# Refining a minibinder against a DUF930 protein

The starting design is a 68-residue minibinder that lays its β-strands across the helices and loops of a DUF930 domain-containing protein from Hyphomicrobiales.

Target: MVHAKQLLSAKILADPRSKGALAALRQLARDDRIIQLCNFEVMEQVHRWNSDYQPDSVSAYAKADTKLSGLTLQADGGALRSKRHWYDVKFRCEVTPDLEQVVAFGFSLGAEIPESEWEEHSLPVFDGRSDC

Starting binder: GKKVDAFRVKDKDGEEFYLITPVPVDPDAKSNRTVVRFPITDDGKIFVVTMVVDKKGNALRVSIEEIN

Here is the predicted structure of the unmutated complex.
Amino acid sequence: MVHAKQLLSAKILADPRSKGALAALRQLARDDRIIQLCNFEVMEQVHRWNSDYQPDSVSAYAKADTKLSGLTLQADGGALRSKRHWYDVKFRCEVTPDLEQVVAFGFSLGAEIPESEWEEHSLPVFDGRSDC
Amino acid sequence: GKKVDAFRVKDKDGEEFYLITPVPVDPDAKSNRTVVRFPITDDGKIFVVTMVVDKKGNALRVSIEEIN
Repeated sequence: MVHAKQLLSAKILADPRSKGALAALRQLARDDRIIQLCNFEVMEQVHRWNSDYQPDSVSAYAKADTKLSGLTLQADGGALRSKRHWYDVKFRCEVTPDLEQVVAFGFSLGAEIPESEWEEHSLPVFDGRSDC
Repeated sequence: GKKVDAFRVKDKDGEEFYLITPVPVDPDAKSNRTVVRFPITDDGKIFVVTMVVDKKGNALRVSIEEIN
């Protein structure tokens, strides 16, 4: 498990370019809000850990349901997308009581998920024109 | 309560930011694969999201494009 020394998503979430996403997070139900906030952090942490990854999407529950205990989310069957390929990911994420920030984070990045398995785990195919 | 997806995307200037999109489900769809297209406005920019969704609300394909 790679443990985060610095939390990274709050700066990008505060950027004016992300103000729509911040507003949408604040309108989600509590559990969904925690999941999506933690999804942002895993993408930043994987990129910081190895810049060859350029994460753009996460499913926290692709292969197993998440477990939420208080403010701590455990994702043991997540999937992370980078450069049009999906990878197994596990992460533990704790958020502040106001649900605004991640305060503790750790992850483990696993193997590439073969494309033949994507559909059974509801992992989308992104088209070549999806770059923004 | 509705399903959403979160994305880490780049604008036309290459700057990274976040989007959260709905995952629309049409309960009256005749197929288990429905194409949906909708705009999202964020900070004065307009993005067109195209998804193929199933009846369970899973996104099977996603395309996000900023329009000029």

All structures and outcomes here are computed predictions, not laboratory measurements.

On the binder's first strand, R8 pairs backbones with target D56 and forms a salt bridge with target E44. On the second, Y18 nestles among target S9, I12, L13 and F40 and hydrogen-bonds to target E44, while I20 rests on target A21, A24, L25 and F40. On the fifth, L60 and V62 make backbone hydrogen bonds with target V125. Throughout, residues belong to the binder unless marked as the target's.

1. Q: Will the target be bound less tightly after D42->N? A: No, more tightly, the prediction says. The hydrogen bond from this third-strand position moves from the backbone of target G20 to that of target R17. An amide can donate hydrogen bonds as well as accept them, which may suit this loop better than a carboxylate. This mutant becomes the running best.

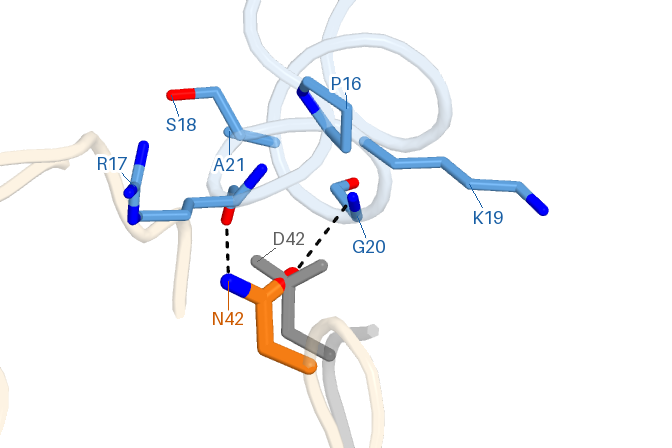
D42->N beside target residues P16 to A21, with the old side chain gray, the new one orange and the target's residues blue. In every panel, a dashed line is a polar contact in that particular model; some don't hold up in repeat predictions, and the text doesn't count them.

2. Q: Is binding to the target lower or higher after S63->N? A: Neither; predicted binding is essentially the same. On the fifth strand, serine rests against target D127, whereas asparagine hydrogen-bonds to that residue's backbone. A salt bridge from E65 to target R129 disappears, perhaps cancelling any gain. S63 stays.

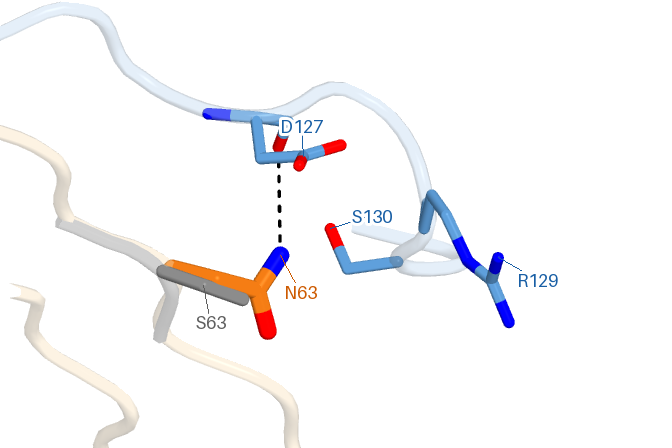
S63->N with target D127, R129 and S130.

3. Q: What verdict would you give D11->Y for binding the target? A: Unfavourable; predicted binding goes down. D11, on the first strand, only grazes target R17 and D131. The mutant cannot be placed reliably on the target, so contacts offer no explanation, though a small acid may suit the nearby arginine better than a bulky ring does. D11 stays.

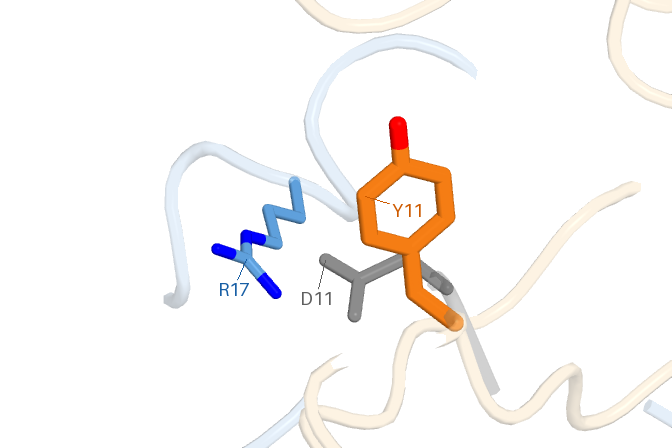
D11->Y with target R17.

4. Q: Will the target be held less tightly after D11->Y/F17->T/N58->T? A: Yes, far less tightly, as modelled. In the running best, second-strand F17 lies against target R17, and loop residue N58 hydrogen-bonds to target S122. No trustworthy pose emerges for the mutant. The drop exceeds that of D11->Y alone, suggesting that one or both threonines add harm. None is kept.

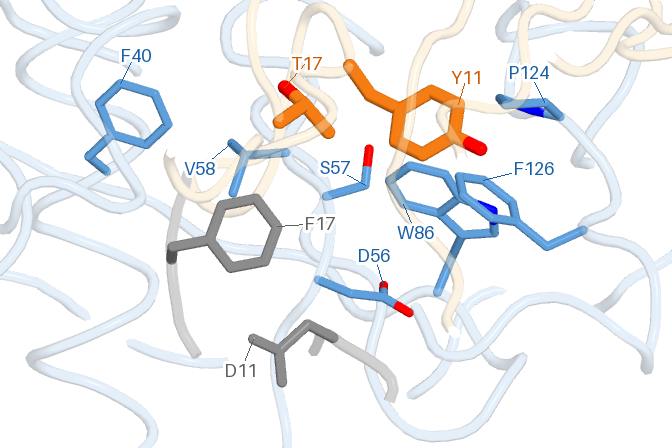
D11->Y and F17->T, overlaid on the earlier design's pose, with target residues including F40, D56, W86 and F126.

5. Q: Is binding lower or higher after E16->G? A: Far lower, by prediction. E16, on the second strand, merely brushes target I12, and the mutant's placement is uncertain. So slight a contact hardly explains the loss; flexible glycine may instead loosen the strand that carries Y18 and I20. The running best stands.

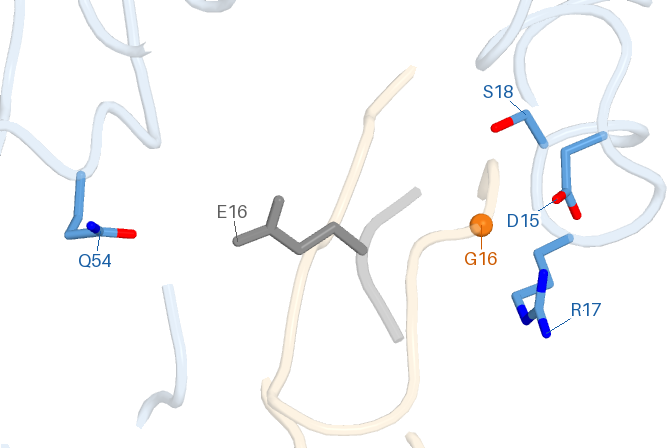
E16->G, overlaid on the earlier design's pose, with target D15, R17, S18 and Q54.

6. Q: What is your verdict on A6->S/K45->R? A: Favourable; computed binding goes up. On the first strand, serine keeps alanine's contact with target F40 and adds a hydrogen bond to target Q36, against which V4 also settles. Position 45, on the fourth strand, has no lasting target contact in either form. The small hydroxyl is a plausible contributor, but neither substitution is tested alone. Both carry forward.

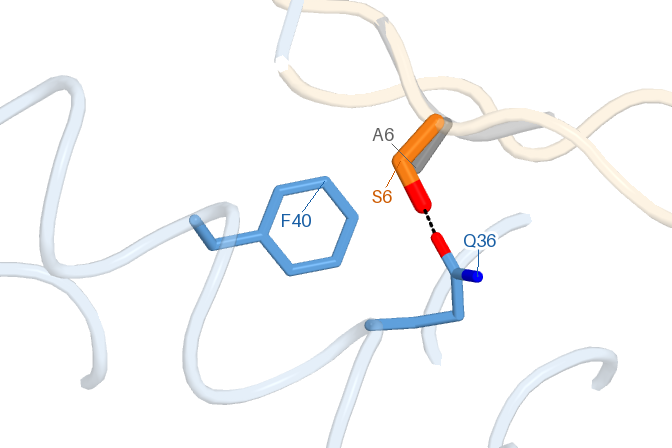
A6->S with target Q36 and F40.

7. Q: Will the target be bound less tightly after E15->K/E66->D? A: No, about equally tightly in the prediction. Second-strand residue 15 leans on target R17 with either charge, suggesting that its charge matters little here. Fifth-strand residue 66 stays off the interface. New contacts, including V9 with target C132 and K10 with target Q54, bring no net benefit, and neither substitution is kept.

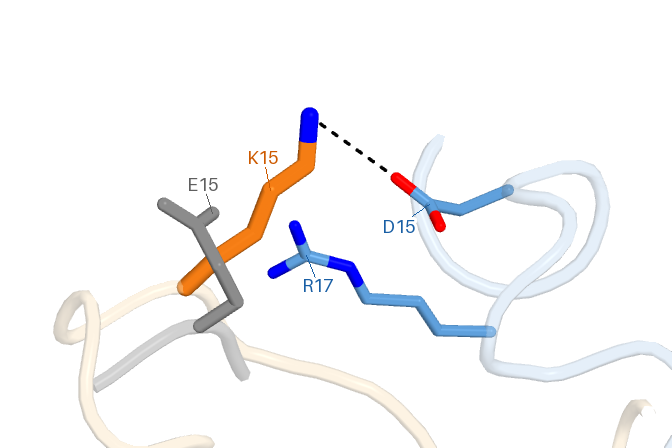
E15->K with target D15 and R17.

8. Q: Does binding end up lower or higher after D5->F? A: Higher, as computed. The first-strand aspartate scarcely reaches target Q36, whereas phenylalanine fits against target S57, P124 and F126. Aromatic rings pack well against proline and other rings, which probably explains the gain. The backbone of S6 also picks up a hydrogen bond to target S57. F5 joins the running best.

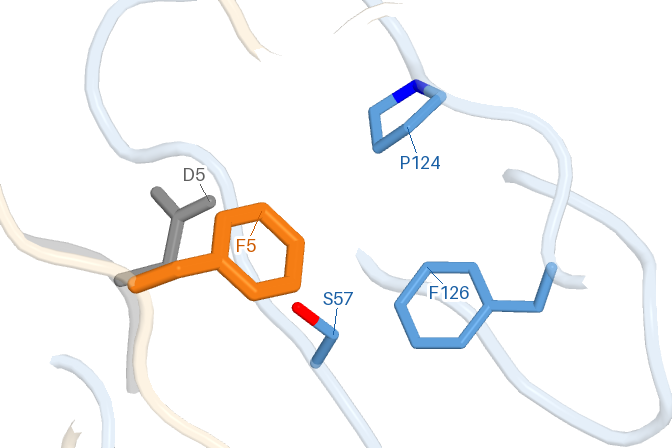
D5->F with target S57, P124 and F126.

9. Q: How would you judge E16->I/A59->P/L60->F for binding the target? A: Favourable; modelled binding rises. I16 removes a negative charge near target E44 and presses on target I12; unlike glycine, isoleucine also favours strands. In the loop, P59 turns a glancing touch on target P124 into packing. F60 keeps the backbone bond to target V125 and reaches target E119, which gains a salt bridge from R33. The credit cannot be divided, and all three carry forward.

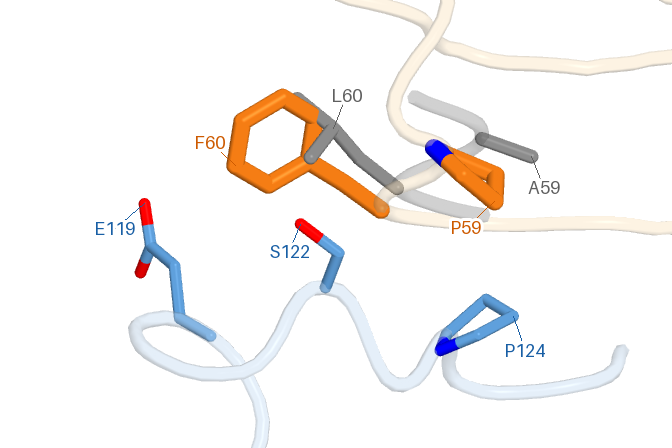
L60->F and A59->P with target E119, S122 and P124.

10. Q: Will the target be bound less tightly after F17->G? A: Yes, it is predicted to be. The ring lies against target R17, while glycine only skims target I12, R17 and S18. D43 also loses its contact with target R17. Lost packing and a floppier second strand are both plausible causes. F17 stays.

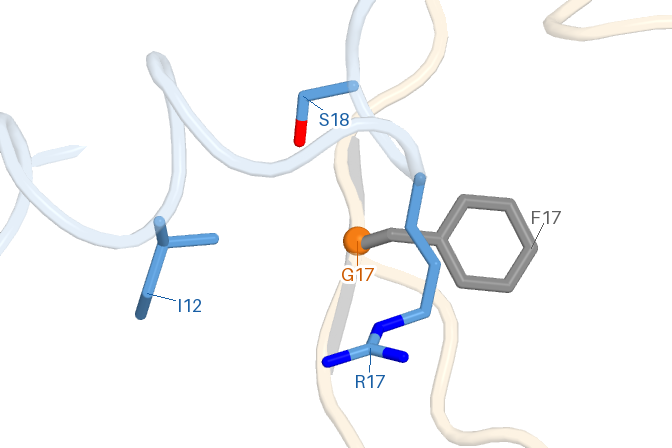
F17->G with target I12, R17 and S18.

11. Q: Is binding lower or higher after F7->K/Y18->H? A: Much lower, in the prediction. First-strand K7 still touches target F126 and gains salt bridges to target D56 and D131, but sits near the like charge of target R81. H18 keeps the hydrogen bond to target E44 yet no longer packs against it. The new salt bridges apparently cannot make up for replacing two large aromatic side chains, though either substitution could be responsible. Both are dropped.

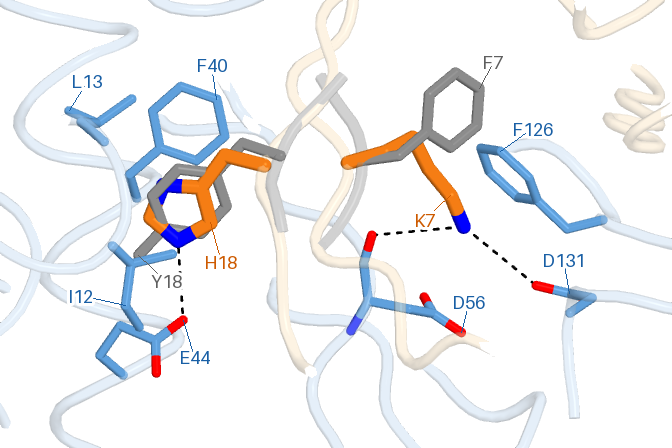
Y18->H and F7->K with target residues including F40, E44, D56 and F126.

12. Q: What verdict would you give F38->T? A: Favourable; binding is expected to go up. Neither side chain at this third-strand position steadily touches the target, so direct contacts do not explain the result. Elsewhere, D13 replaces E15 as the salt-bridge partner of target R17 and K10 bonds to target Q54, while S6 and D43 each lose a contact. The effect may be an indirect shift in how the binder sits. T38 is kept.

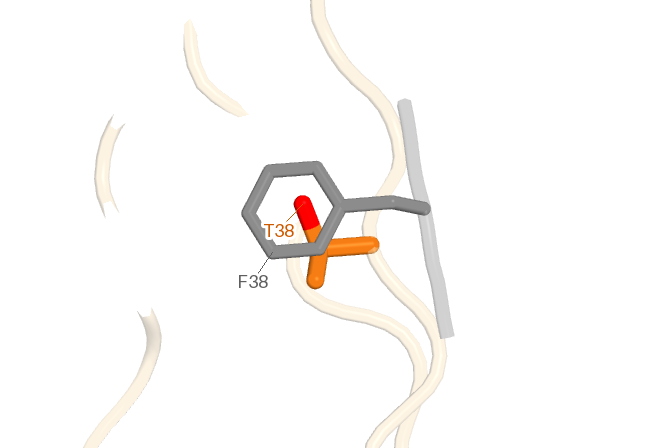
F38->T, with no target residue near enough to draw.

13. Q: Will the target be held less tightly after D13->E/Y18->I/R33->V? A: Yes, far less tightly, by computation. I18 touches target I12, A21 and F40 but gives up tyrosine's contacts with target S9, L13 and E44, including the hydrogen bond to that glutamate. The two loop substitutions lose salt bridges, from position 13 to target R17 and from position 33 to target E119. Any of these losses could matter, and the running best stands.

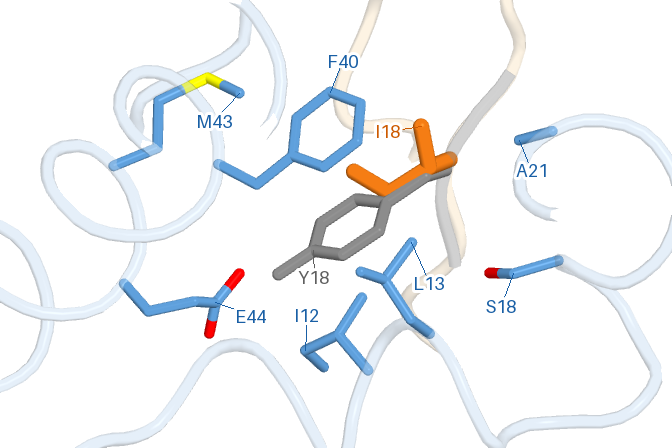
Y18->I with target residues including I12, L13, A21, F40 and E44.

14. Q: Is binding lower or higher after V4->I/P22->V? A: Neither; modelled binding is essentially unchanged. First-strand I4 adds target D32 to valine's contacts with target L28 and Q36. Second-strand V22 just reaches target L28, where proline had no steady contact. Meanwhile F5 loses its packing against the target, possibly offsetting these additions. Neither is retained.

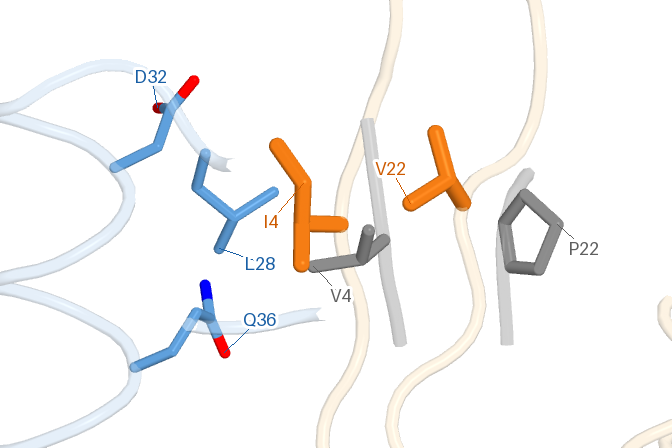
V4->I and P22->V with target L28, D32 and Q36.

15. Q: What is your verdict on D13->P/Y18->F/L19->M? A: Strongly unfavourable; predicted binding falls steeply. F18 still meets target I12, F40 and E44, but has no hydroxyl to bond to that glutamate, and the contacts with target S9, L13 and S18 go too. P13 forfeits the salt bridge to target R17, while residue 19 grazes target A21 either way. The result suggests a role for tyrosine's hydroxyl without isolating it. All three are discarded.

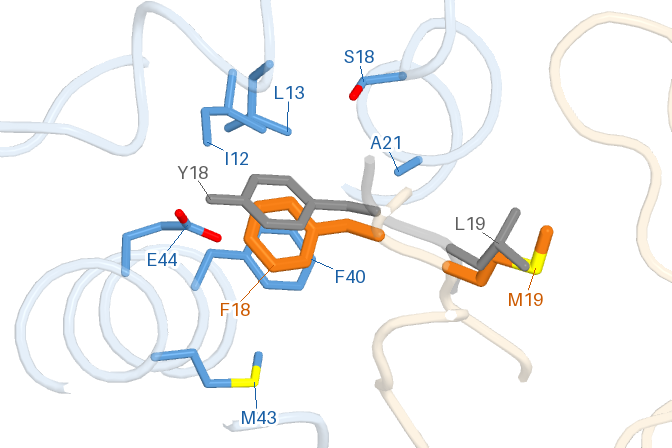
Y18->F and L19->M with target residues including I12, A21, F40 and E44.

16. Q: Will the target be bound less tightly after S63->K? A: No, about as tightly, as modelled. Lysine rests against target D127 just as serine does, without forming the salt bridge their charges might suggest, and K10 loses its bond to target Q54. Given the similar result with asparagine, this position seems tolerant. S63 stays.

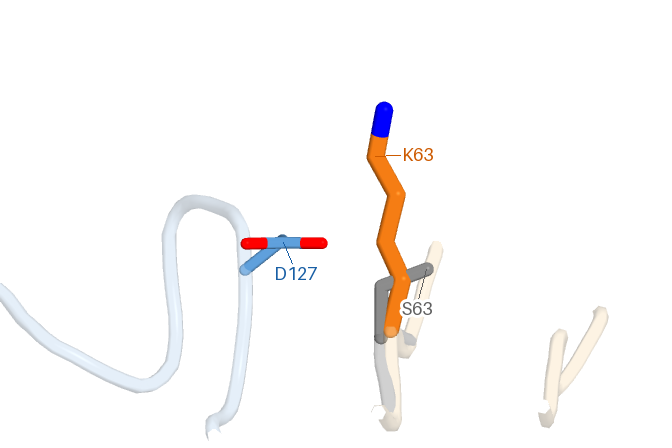
S63->K with target D127.

17. Q: Is binding lower or higher after G57->A? A: Far lower, according to the prediction. Neither residue holds a target contact from this loop, yet the interface shifts. P27 and D28 meet target S122, while F5 leaves target S57 and F126, and D13 loses its salt bridge to target R17. Glycine may permit a backbone turn that alanine strains. G57 stays.

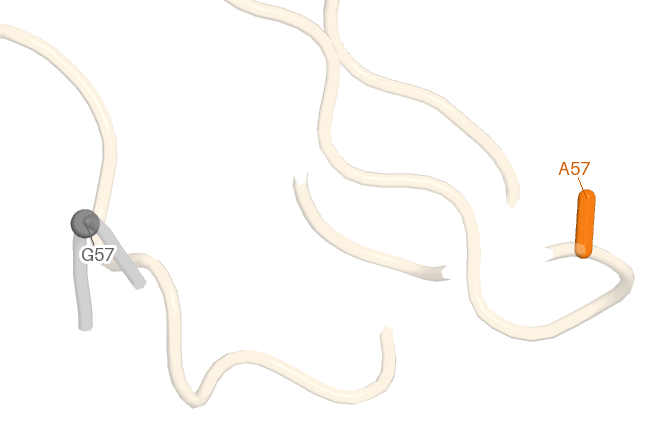
G57->A, with the old binder overlaid on the new pose and no target residue near enough to draw.

The best design overall is mutant 12, which carries D5->F/A6->S/E16->I/F38->T/D42->N/K45->R/A59->P/L60->F. It is predicted to bind far better than the starting design, and its interface is modelled with confidence.

Final binder: GKKVFSFRVKDKDGEIFYLITPVPVDPDAKSNRTVVRTPITNDGRIFVVTMVVDKKGNPFRVSIEEIN

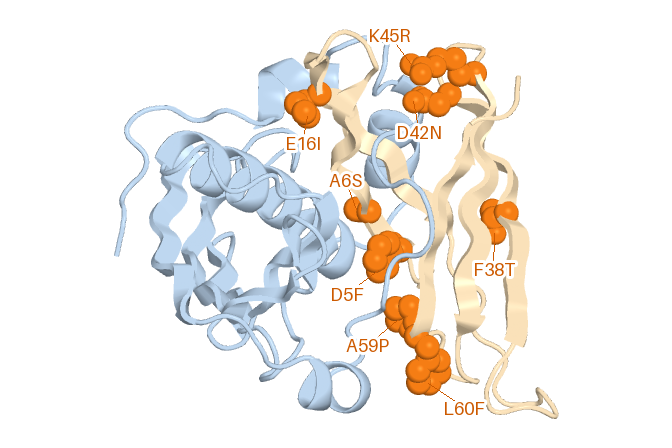
The whole final complex, with the target pale blue, the binder pale orange and side chains that differ from the start as orange spheres.

For this target, the predictions favour a binder built around R8 and Y18, both engaging target E44, with nonpolar I20 against the target's helices and the fifth strand pairing with the backbone of target V125 and D127. They favour aromatic rings at positions 5 and 7 beside target F126, and at 17 against target R17, with aspartates at 11 and 13 forming salt bridges to that arginine. An amide at 42 suits the target's loop backbone, and threonine at 38 appears to help indirectly. A small hydroxyl at 6 and nonpolar side chains at 16, 59 and 60 are supported only as parts of combinations.

The predictions argue against glycine at strand positions 16 and 17, tyrosine at 11, and even a methyl group added to G57. Every mutant replacing Y18 is predicted to bind far worse, although each carries other substitutions, so tyrosine, with both its ring and its hydroxyl, remains the favoured choice there.